# Tuning a minibinder against ABHD11

The target is the sn-1-specific diacylglycerol lipase ABHD11 from an unclassified Rotaria, possibly just one domain of it.

Target sequence: MNKFLKCCSGLISFNGKNRTILFSFQRFQHISSTSAVTLVEDVYNPRKGMADPERCLIISHGLFGTRTNWRSLAKAFSERAKIKVVTVDMRNHGNSPYTTSMTYFDMASDLIRTIEKHSMPKTILMGHSMGGKASMLVALEKM

Starting binder sequence: MIRIYLFRKKGGSRFFLAILNDDDSPAFINEIVEEVAKFLKEEEEDDDDDDEIEVEEFDEENVEELEEELEED

Predicted complex (target, then binder):
């Protein structure tokens, strides 16, 4: 599962160098929310008020998941850390819009829209597997 | 500053955490990272795996290493 699989999947002259080029190109690419979809979300606020009203944690699920995967964690984390927690259904999952395109760039743009919707300057992104990679593209764009 | 953490459990999937503004104290940041690690242990904890949540940290100085992680799945 090593050299041969890499060659077959990216016989377009890829390897460590080509993989770096692809991700370097992604790093320089501007990701915008103008073509994003609006994700369905659940919002968890601590019962006794926020310790930091400028901080929000946004949690995205992995492939085949939905925002309900995080219900217990989101509630507990919100209460313990005293911050807003938002769980989302990524595109093509749960109750969020279903589209023909679901690239990591698409999902990153959706997350950017979610960040902008909540207007929180101290956002933390958390994601499992698929949702995590989309979250990392957002972080890389903001670097 | 942006700080990124990759949590990996042997044989398990990966969790990513990105702090998009790290002006907070290191103690607060460490508390967030610790809470995520605890969650991951509770969800997949077993006797033999009691010591293995690997946490890798990325910033502007080593972000190319993160790009390699994103290509692996």
């Amino acid at each position: 599962m090593n050299k041969f699989l890499k060659c077959c999947s990216g016989l377009i002259s890829f390897n460590g160098k080509n993989r770096t080029i692809l991700f370097s190109f992604q790093r320089f690419q501007h990701i915008s929310s103008t073509s994003a979809v609006t994700l369905v979300e659940d919002v968890y606020n601590p019962r006794k008020g926020m310790a930091d009203p400028e901080r929000c944690l946004i949690i995205s699920h992995g492939l085949f998941g939905t925002r309900t995967n995080w219900r217990s964690l989101a509630k507990a984390f919100s209460e313990r850390a005293k911050i807003k927690v938002v769980t989302v259904d990524m595109r093509n999952h749960g109750n969020s819009p279903y589209t023909t395109s679901m690239t990591y760039f698409d999902m990153a743009s959706d997350l950017i829209r979610t960040i902008e919707k909540h207007s929180m300057p101290k956002t933390i992104l958390m994601g499992h597997s698929m949702g995590g990679k989309a979250s990392m593209l957002v972080a890389l764009e903001k670097m | 500053m942006i700080r990124i953490y990759l949590f990996r459990k042997k044989g398990g999937s990966r969790f990513f955490l990105a702090i998009l503004n790290d002006d907070d104290s290191p103690a607060f940041i460490n508390e967030i990272v610790e809470e995520v690690a605890k969650f991951l242990k509770e969800e997949e904890e077993d006797d033999d795996d009691d010591d293995e949540i690997e946490v890798e940290e990325f910033d502007e100085e080593n972000v190319e290493e993160l790009e390699e992680e994103l290509e692996e799945d």

Every structure and every effect on binding described here comes from computation, with no experiment behind it.

## A18I and F39S

What happens when the binder takes A18I in its second strand and F39S in its first helix? The mutant is predicted to bind more weakly, so the starting design stays.

Ile18 keeps alanine's backbone hydrogen bond to the target's Leu125 and its contact with Met136, and adds packing against Leu125, Ser135 and Ala139. Phe39 lay against the target's Trp70 and Leu73, whereas the small, polar serine reaches only Leu73. Either crowding in the strand or lost nonpolar contact on the helix could be responsible.

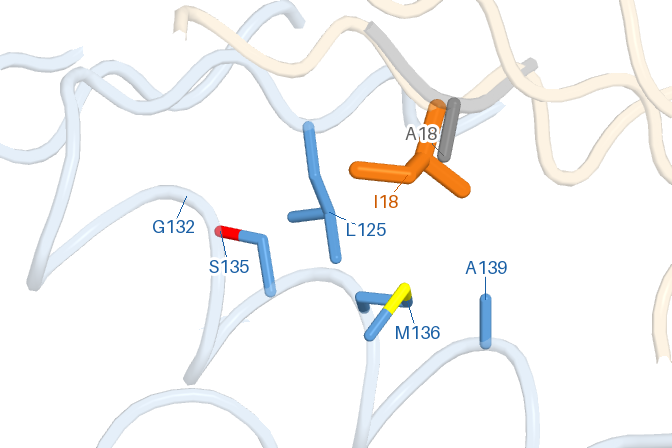
A18I beside target Leu125, Ser135, Met136 and Ala139, with the old side chain gray, the new one orange and target residues blue. Only one of the repeated predictions is pictured each time, with dashes for its possible hydrogen bonds; the text follows the consensus of the predictions, so the two can differ.

## I2L and L17F

How does the binder fare with I2L near its N-terminus and L17F in the second strand? Predicted affinity decreases, and neither swap is kept.

Residue 2 trades the target's Lys142 for Ala139 while staying on Met143. Leu17 rested against the target's Ile124 and Met126, but Phe17 only grazes Leu125, Met126 and Met136, and the binder shifts. The rigid ring may fit poorly where leucine sat, although the two swaps cannot be judged separately.

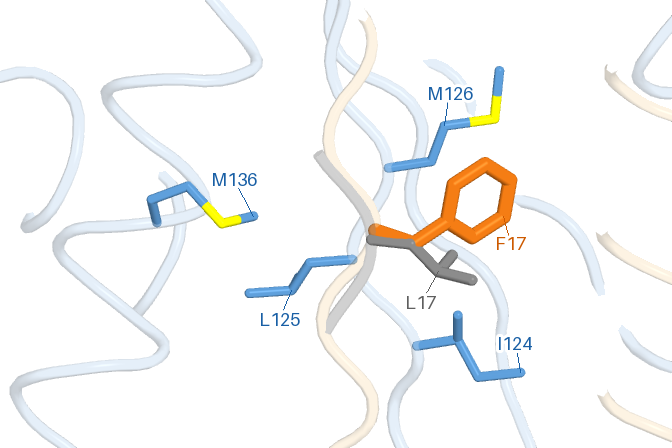
L17F with target Ile124, Leu125, Met126 and Met136.

## S13G

Does S13G, which removes a side chain from the second strand, matter? Predicted affinity is essentially unchanged, and the starting design is retained.

Ser13 touched the target's His128 and formed a hydrogen bond with it, while glycine hardly reaches it. That bond seems to be worth little, as is common when water can serve as an alternative partner.

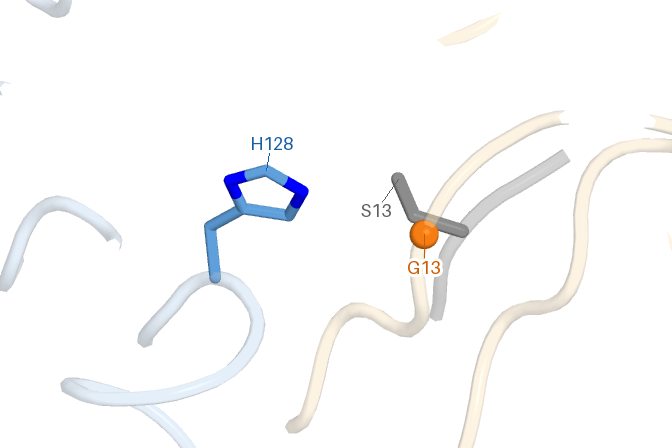
S13G next to target His128.

## L17E

What does L17E do on its own in the same strand? The mutant is predicted to bind far more weakly and is discarded.

Leucine met the nonpolar side chains of the target's Ile124 and Met126. With glutamate, no reliable bound arrangement emerges, so there are no new contacts to describe. A likely reason is the cost of stripping water from a charged group to place it on a greasy surface.

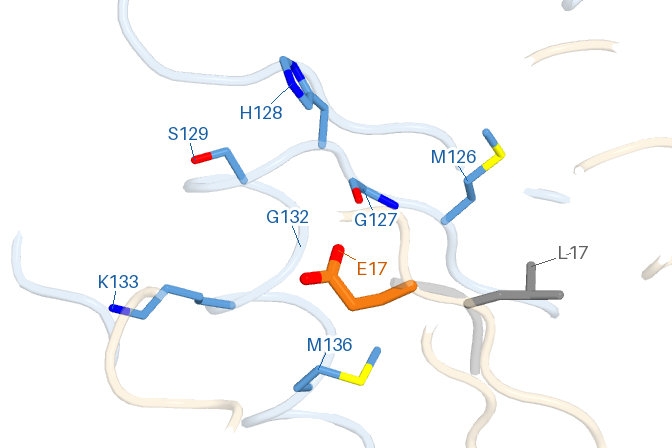
L17E laid onto the earlier design's pose, with target residues including Met126, Gly127 and His128.

## F39L

What follows from F39L, an aliphatic side chain in place of a ring in the first helix? The mutant is predicted to bind more tightly and becomes the best design so far.

Residue 39 leaves the target's Trp70, keeps Leu73 and gains Ala76 and Phe77. Nearby, the binder's Leu40 now meets target Met126 and its Glu42 forms a salt bridge with target Arg80, though Ser13 loses its hydrogen bond. Leucine probably lets the two helices settle together more closely while keeping the contact hydrophobic.

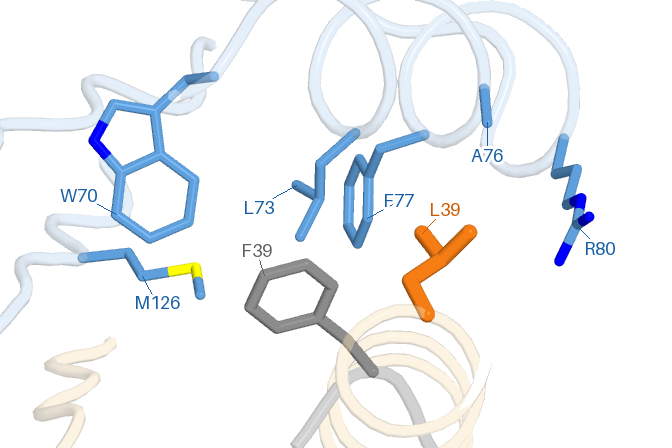
F39L among target Trp70, Leu73, Ala76 and Phe77.

## F15Q and L66I

What is the effect of F15Q in the second strand together with L66I in the second helix? Predicted affinity decreases sharply, and both swaps are dropped.

Phe15 lay against the target's Trp70 and His128, and Leu66 against its Leu140. The mutant cannot be placed on the target with any confidence. Glutamine gives up an aromatic surface, while isoleucine branches close to the backbone and suits helices less well than leucine. Either change could contribute.

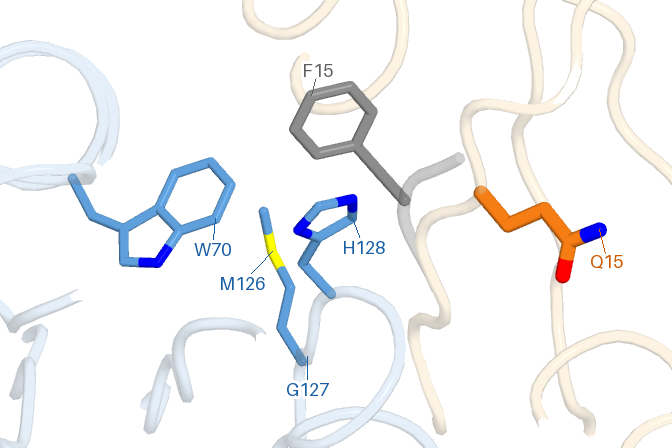
F15Q with target Trp70, Met126, Gly127 and His128.

## F28H and D73E

How about F28H in the first helix with D73E at the C-terminus? The mutant is predicted to bind about as well as the best design so far, which stays in place.

Phe28 leaned on the target's Arg55, and histidine only brushes Arg55 and Asp52. The binder's Ile32 meanwhile moves from target Phe77 to Arg55 and Ile124, perhaps compensating. Residue 73 makes only slight contact with target Lys133 before and after, so the longer acid adds little.

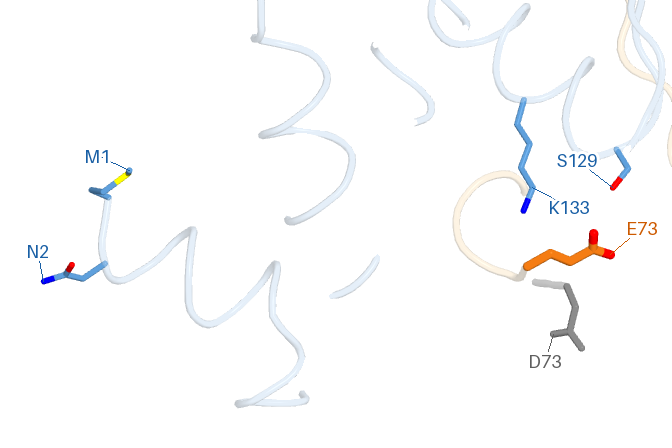
D73E near target Ser129 and Lys133.

## E35L

What comes of E35L, which replaces a charge in the first helix with a hydrocarbon? This swap is expected to enhance affinity, and it joins F39L in the best design so far.

Glu35 touched the target's Phe77 and Arg80 and formed a salt bridge with the latter. Leucine gives up the bridge, keeps both neighbors and also reaches Ala81. Arginine has a nonpolar stem beneath its charged tip, and covering that stem and the Phe77 ring apparently outweighs the ion pair.

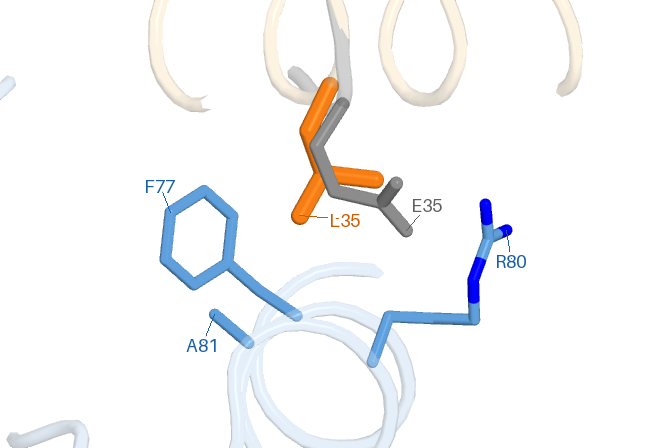
L35 from the E35L swap with target Phe77, Arg80 and Ala81.

## I2T

How does the N-terminal loop respond to I2T? Predicted affinity holds steady, and the swap is not adopted.

Ile2 touched the target's Lys142 and Met143, while the smaller, more polar threonine retains only Met143. The contact with lysine therefore looks dispensable.

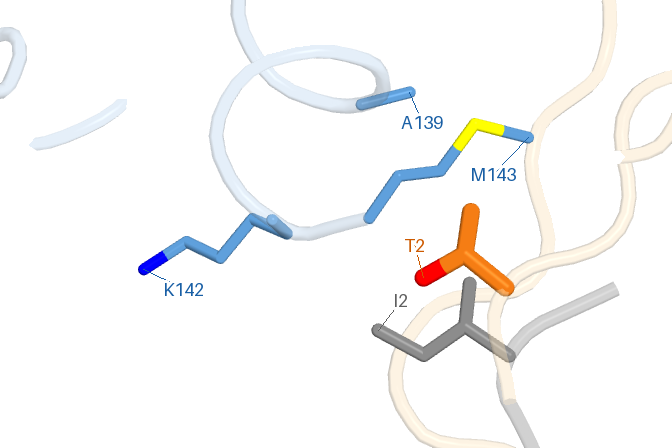
I2T near target Ala139, Lys142 and Met143.

## E71K

Does reversing a charge in the second helix with E71K make a difference? The mutant is predicted to bind neither better nor worse, so Glu71 remains.

The glutamate only skimmed the target's Arg19, Thr20 and Phe23, and lysine makes no lasting contact. With so little engagement, the sign of the charge seems unimportant.

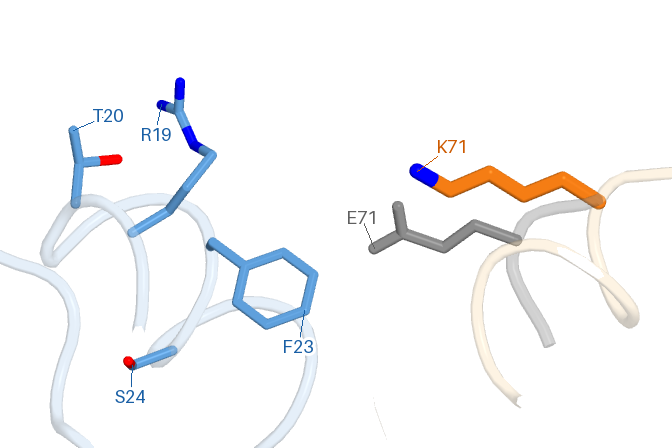
E71K near target Arg19, Thr20, Phe23 and Ser24.

## L39K and E71S

What if the first helix takes L39K and the second takes E71S? The mutant is predicted to bind much worse and is set aside.

Leu39 covered the target's Leu73, Ala76 and Phe77. Lysine instead lies along Trp70 and Leu73 and hydrogen-bonds to the backbone of Asn69. The binder shifts, and its Asp24 loses a salt bridge with target Arg55. Ser71 has no stable contact. Since position 71 tolerated the earlier swap, a charge on the nonpolar patch at 39 is the likelier cause, though it was not tested alone.

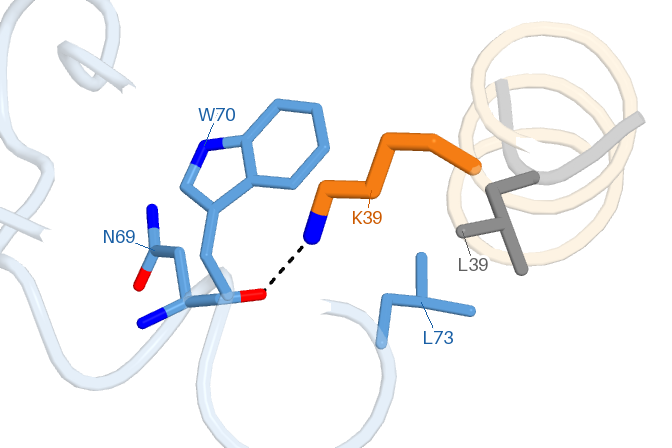
L39K with target Asn69, Trp70 and Leu73, the old binder laid onto the new pose.

## I32T and E54K

Where do I32T in the first helix and E54K in the third strand lead? Together they are expected to reduce affinity, and the best design so far is unchanged.

Threonine still touches the target's Phe77, as isoleucine did, and neither version of residue 54 holds a target contact. Yet the binder moves, and a backbone hydrogen bond with target Ser129 passes from its Arg14 to its Phe15. Threonine offers less nonpolar surface, and the charge reversal might affect the binder's own fold, but the contacts do not settle the cause.

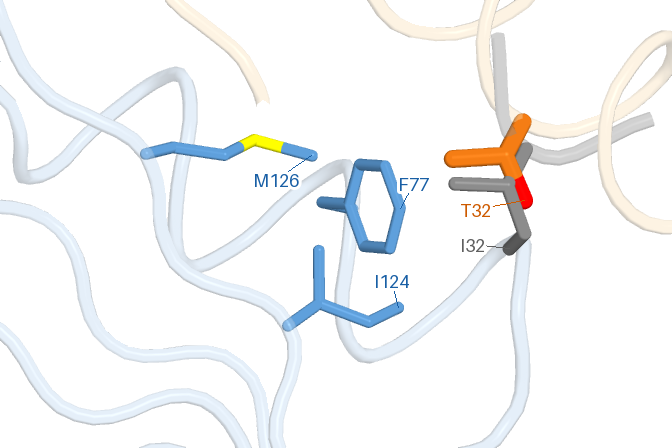
I32T with target Phe77, Ile124 and Met126.

## E43M

What does E43M do in the loop after the first helix? Predicted affinity stays about level, and the swap is left out.

Glu43 had no consistent partner on the target, whereas methionine reaches Trp70 and Leu73. New contacts need not bring a gain, perhaps because pinning down a flexible side chain has its own cost.

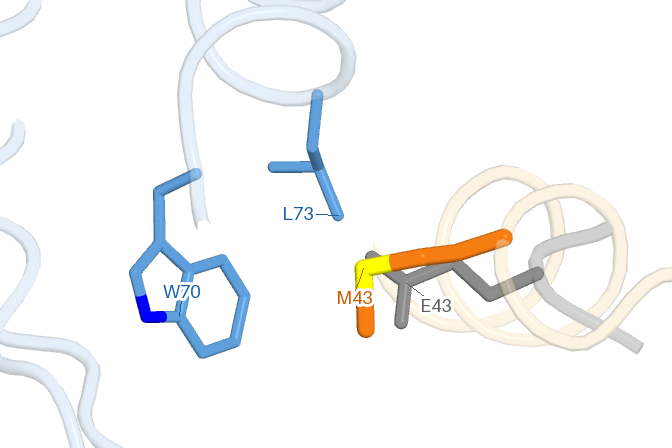
E43M beside target Trp70 and Leu73.

## F28Q

What happens when F28Q puts an amide in the first helix? The mutant is predicted to bind much as before, so Phe28 stays.

Glutamine loses the ring's contact with the target's Arg55 and finds no replacement. As with histidine at this position, the binder's Ile32 leaves target Phe77 for Arg55 and Ile124. Both mutants suggest that the phenyl ring is not essential.

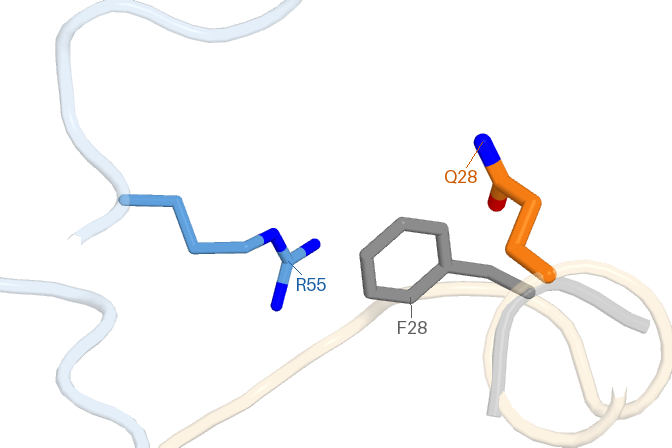
F28Q near target Arg55.

## L66W

How does the second helix take the larger side chain of L66W? Predicted affinity decreases, and leucine is retained.

Residue 66 moves from the target's Leu140 to Met136. The binder's Leu70 also loses its backbone hydrogen bond to target Lys133, and its Glu60 leaves Met143. The bulky indole probably disturbs how this helix sits.

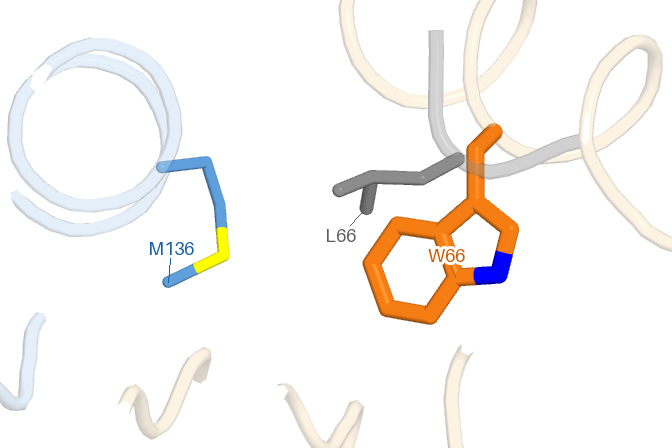
L66W with target Met136, the old binder laid onto the new pose.

## E43F and E45I

What results from E43F and E45I, both in the loop after the first helix? The mutant is predicted to bind better, and both swaps enter the best design so far.

Neither glutamate held on to the target. Phe43 now lies against its Ser72, Leu73 and Ala76, while Ile45 meets Trp70 and Leu73. The pair plausibly extends the hydrophobic contact begun by the binder's Leu35 and Leu39. Since methionine at 43 was neutral, the benefit may need the ring, the isoleucine or both.

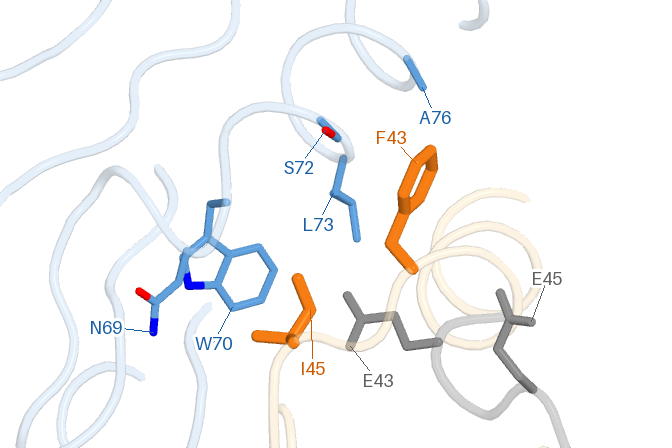
E43F and E45I with target Trp70, Ser72, Leu73 and Ala76.

## R14A and L40I

What about R14A in the second strand combined with L40I in the first helix? The mutant is predicted to bind far more weakly, and neither swap is carried forward.

Ala14 keeps the backbone hydrogen bond to the target's Ser129 and removes a positive charge near Lys133, which might seem helpful. Residue 40 switches from target Trp70 to Met126. The binder shifts, separating its Ala18 from Met136, Leu66 from Leu140 and Glu67 from its salt bridge with Arg27. Alanine is a poorer strand former and isoleucine a poorer helix former than the residues they replace, so either might unsettle the fit.

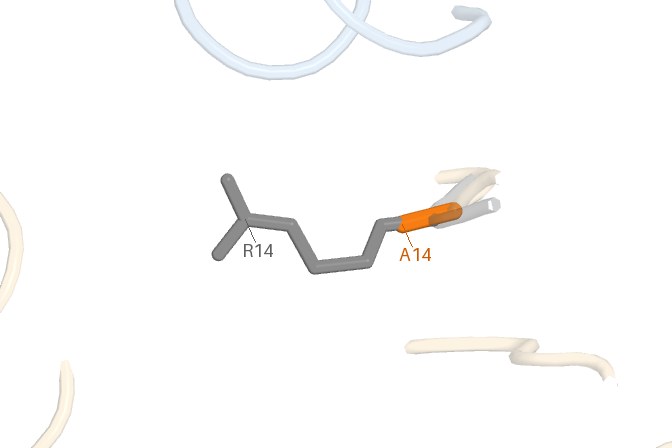
R14A with the old binder laid onto the new pose and no target residue near enough to draw.

## The resulting design

The best design overall carries E35L, F39L, E43F and E45I. It has a confidently modelled interface and is predicted to bind much more tightly than the start.

Final binder sequence: MIRIYLFRKKGGSRFFLAILNDDDSPAFINEIVELVAKLLKEFEIDDDDDDEIEVEEFDEENVEELEEELEED

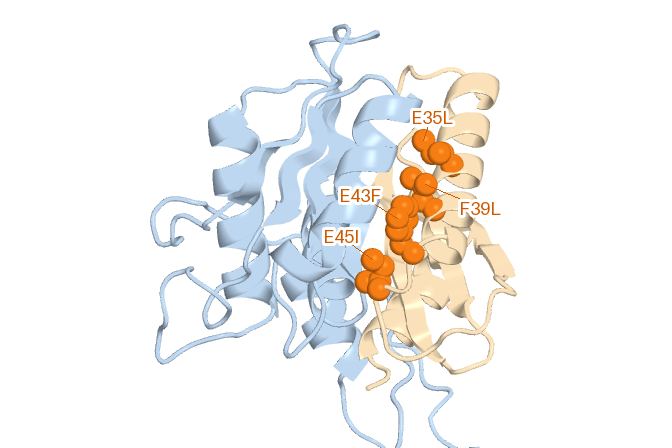
The final complex, with the target pale blue, the binder pale orange and the changed side chains as orange spheres.

## What this target wants from a binder

The predictions favor a binder strand paired with the target's strand, with backbone hydrogen bonds from binder residues 14, 16, 18 and 20 to target Ser129, Gly127, Leu125 and Thr123. Leucine at 17 suits target Ile124 and Met126, and the phenylalanines at 15 and 16 add nonpolar contact.

They also favor hydrophobic cover along the target helix from Trp70 to Ala81: leucine at binder positions 35 and 39, and phenylalanine at 43 together with isoleucine at 45. On the other flank, the binder's Leu66 against target Leu140 is preferred to tryptophan. Binder positions 2, 13, 28, 71 and 73 tolerated some changes without predicted gain.

The predictions argue most clearly against an acid at 17 and extra bulk at 66. On the weaker evidence of paired swaps, they also discourage a ring at 17, polar residues at 15, 32 and 39, and altering Arg14 and Leu40 together.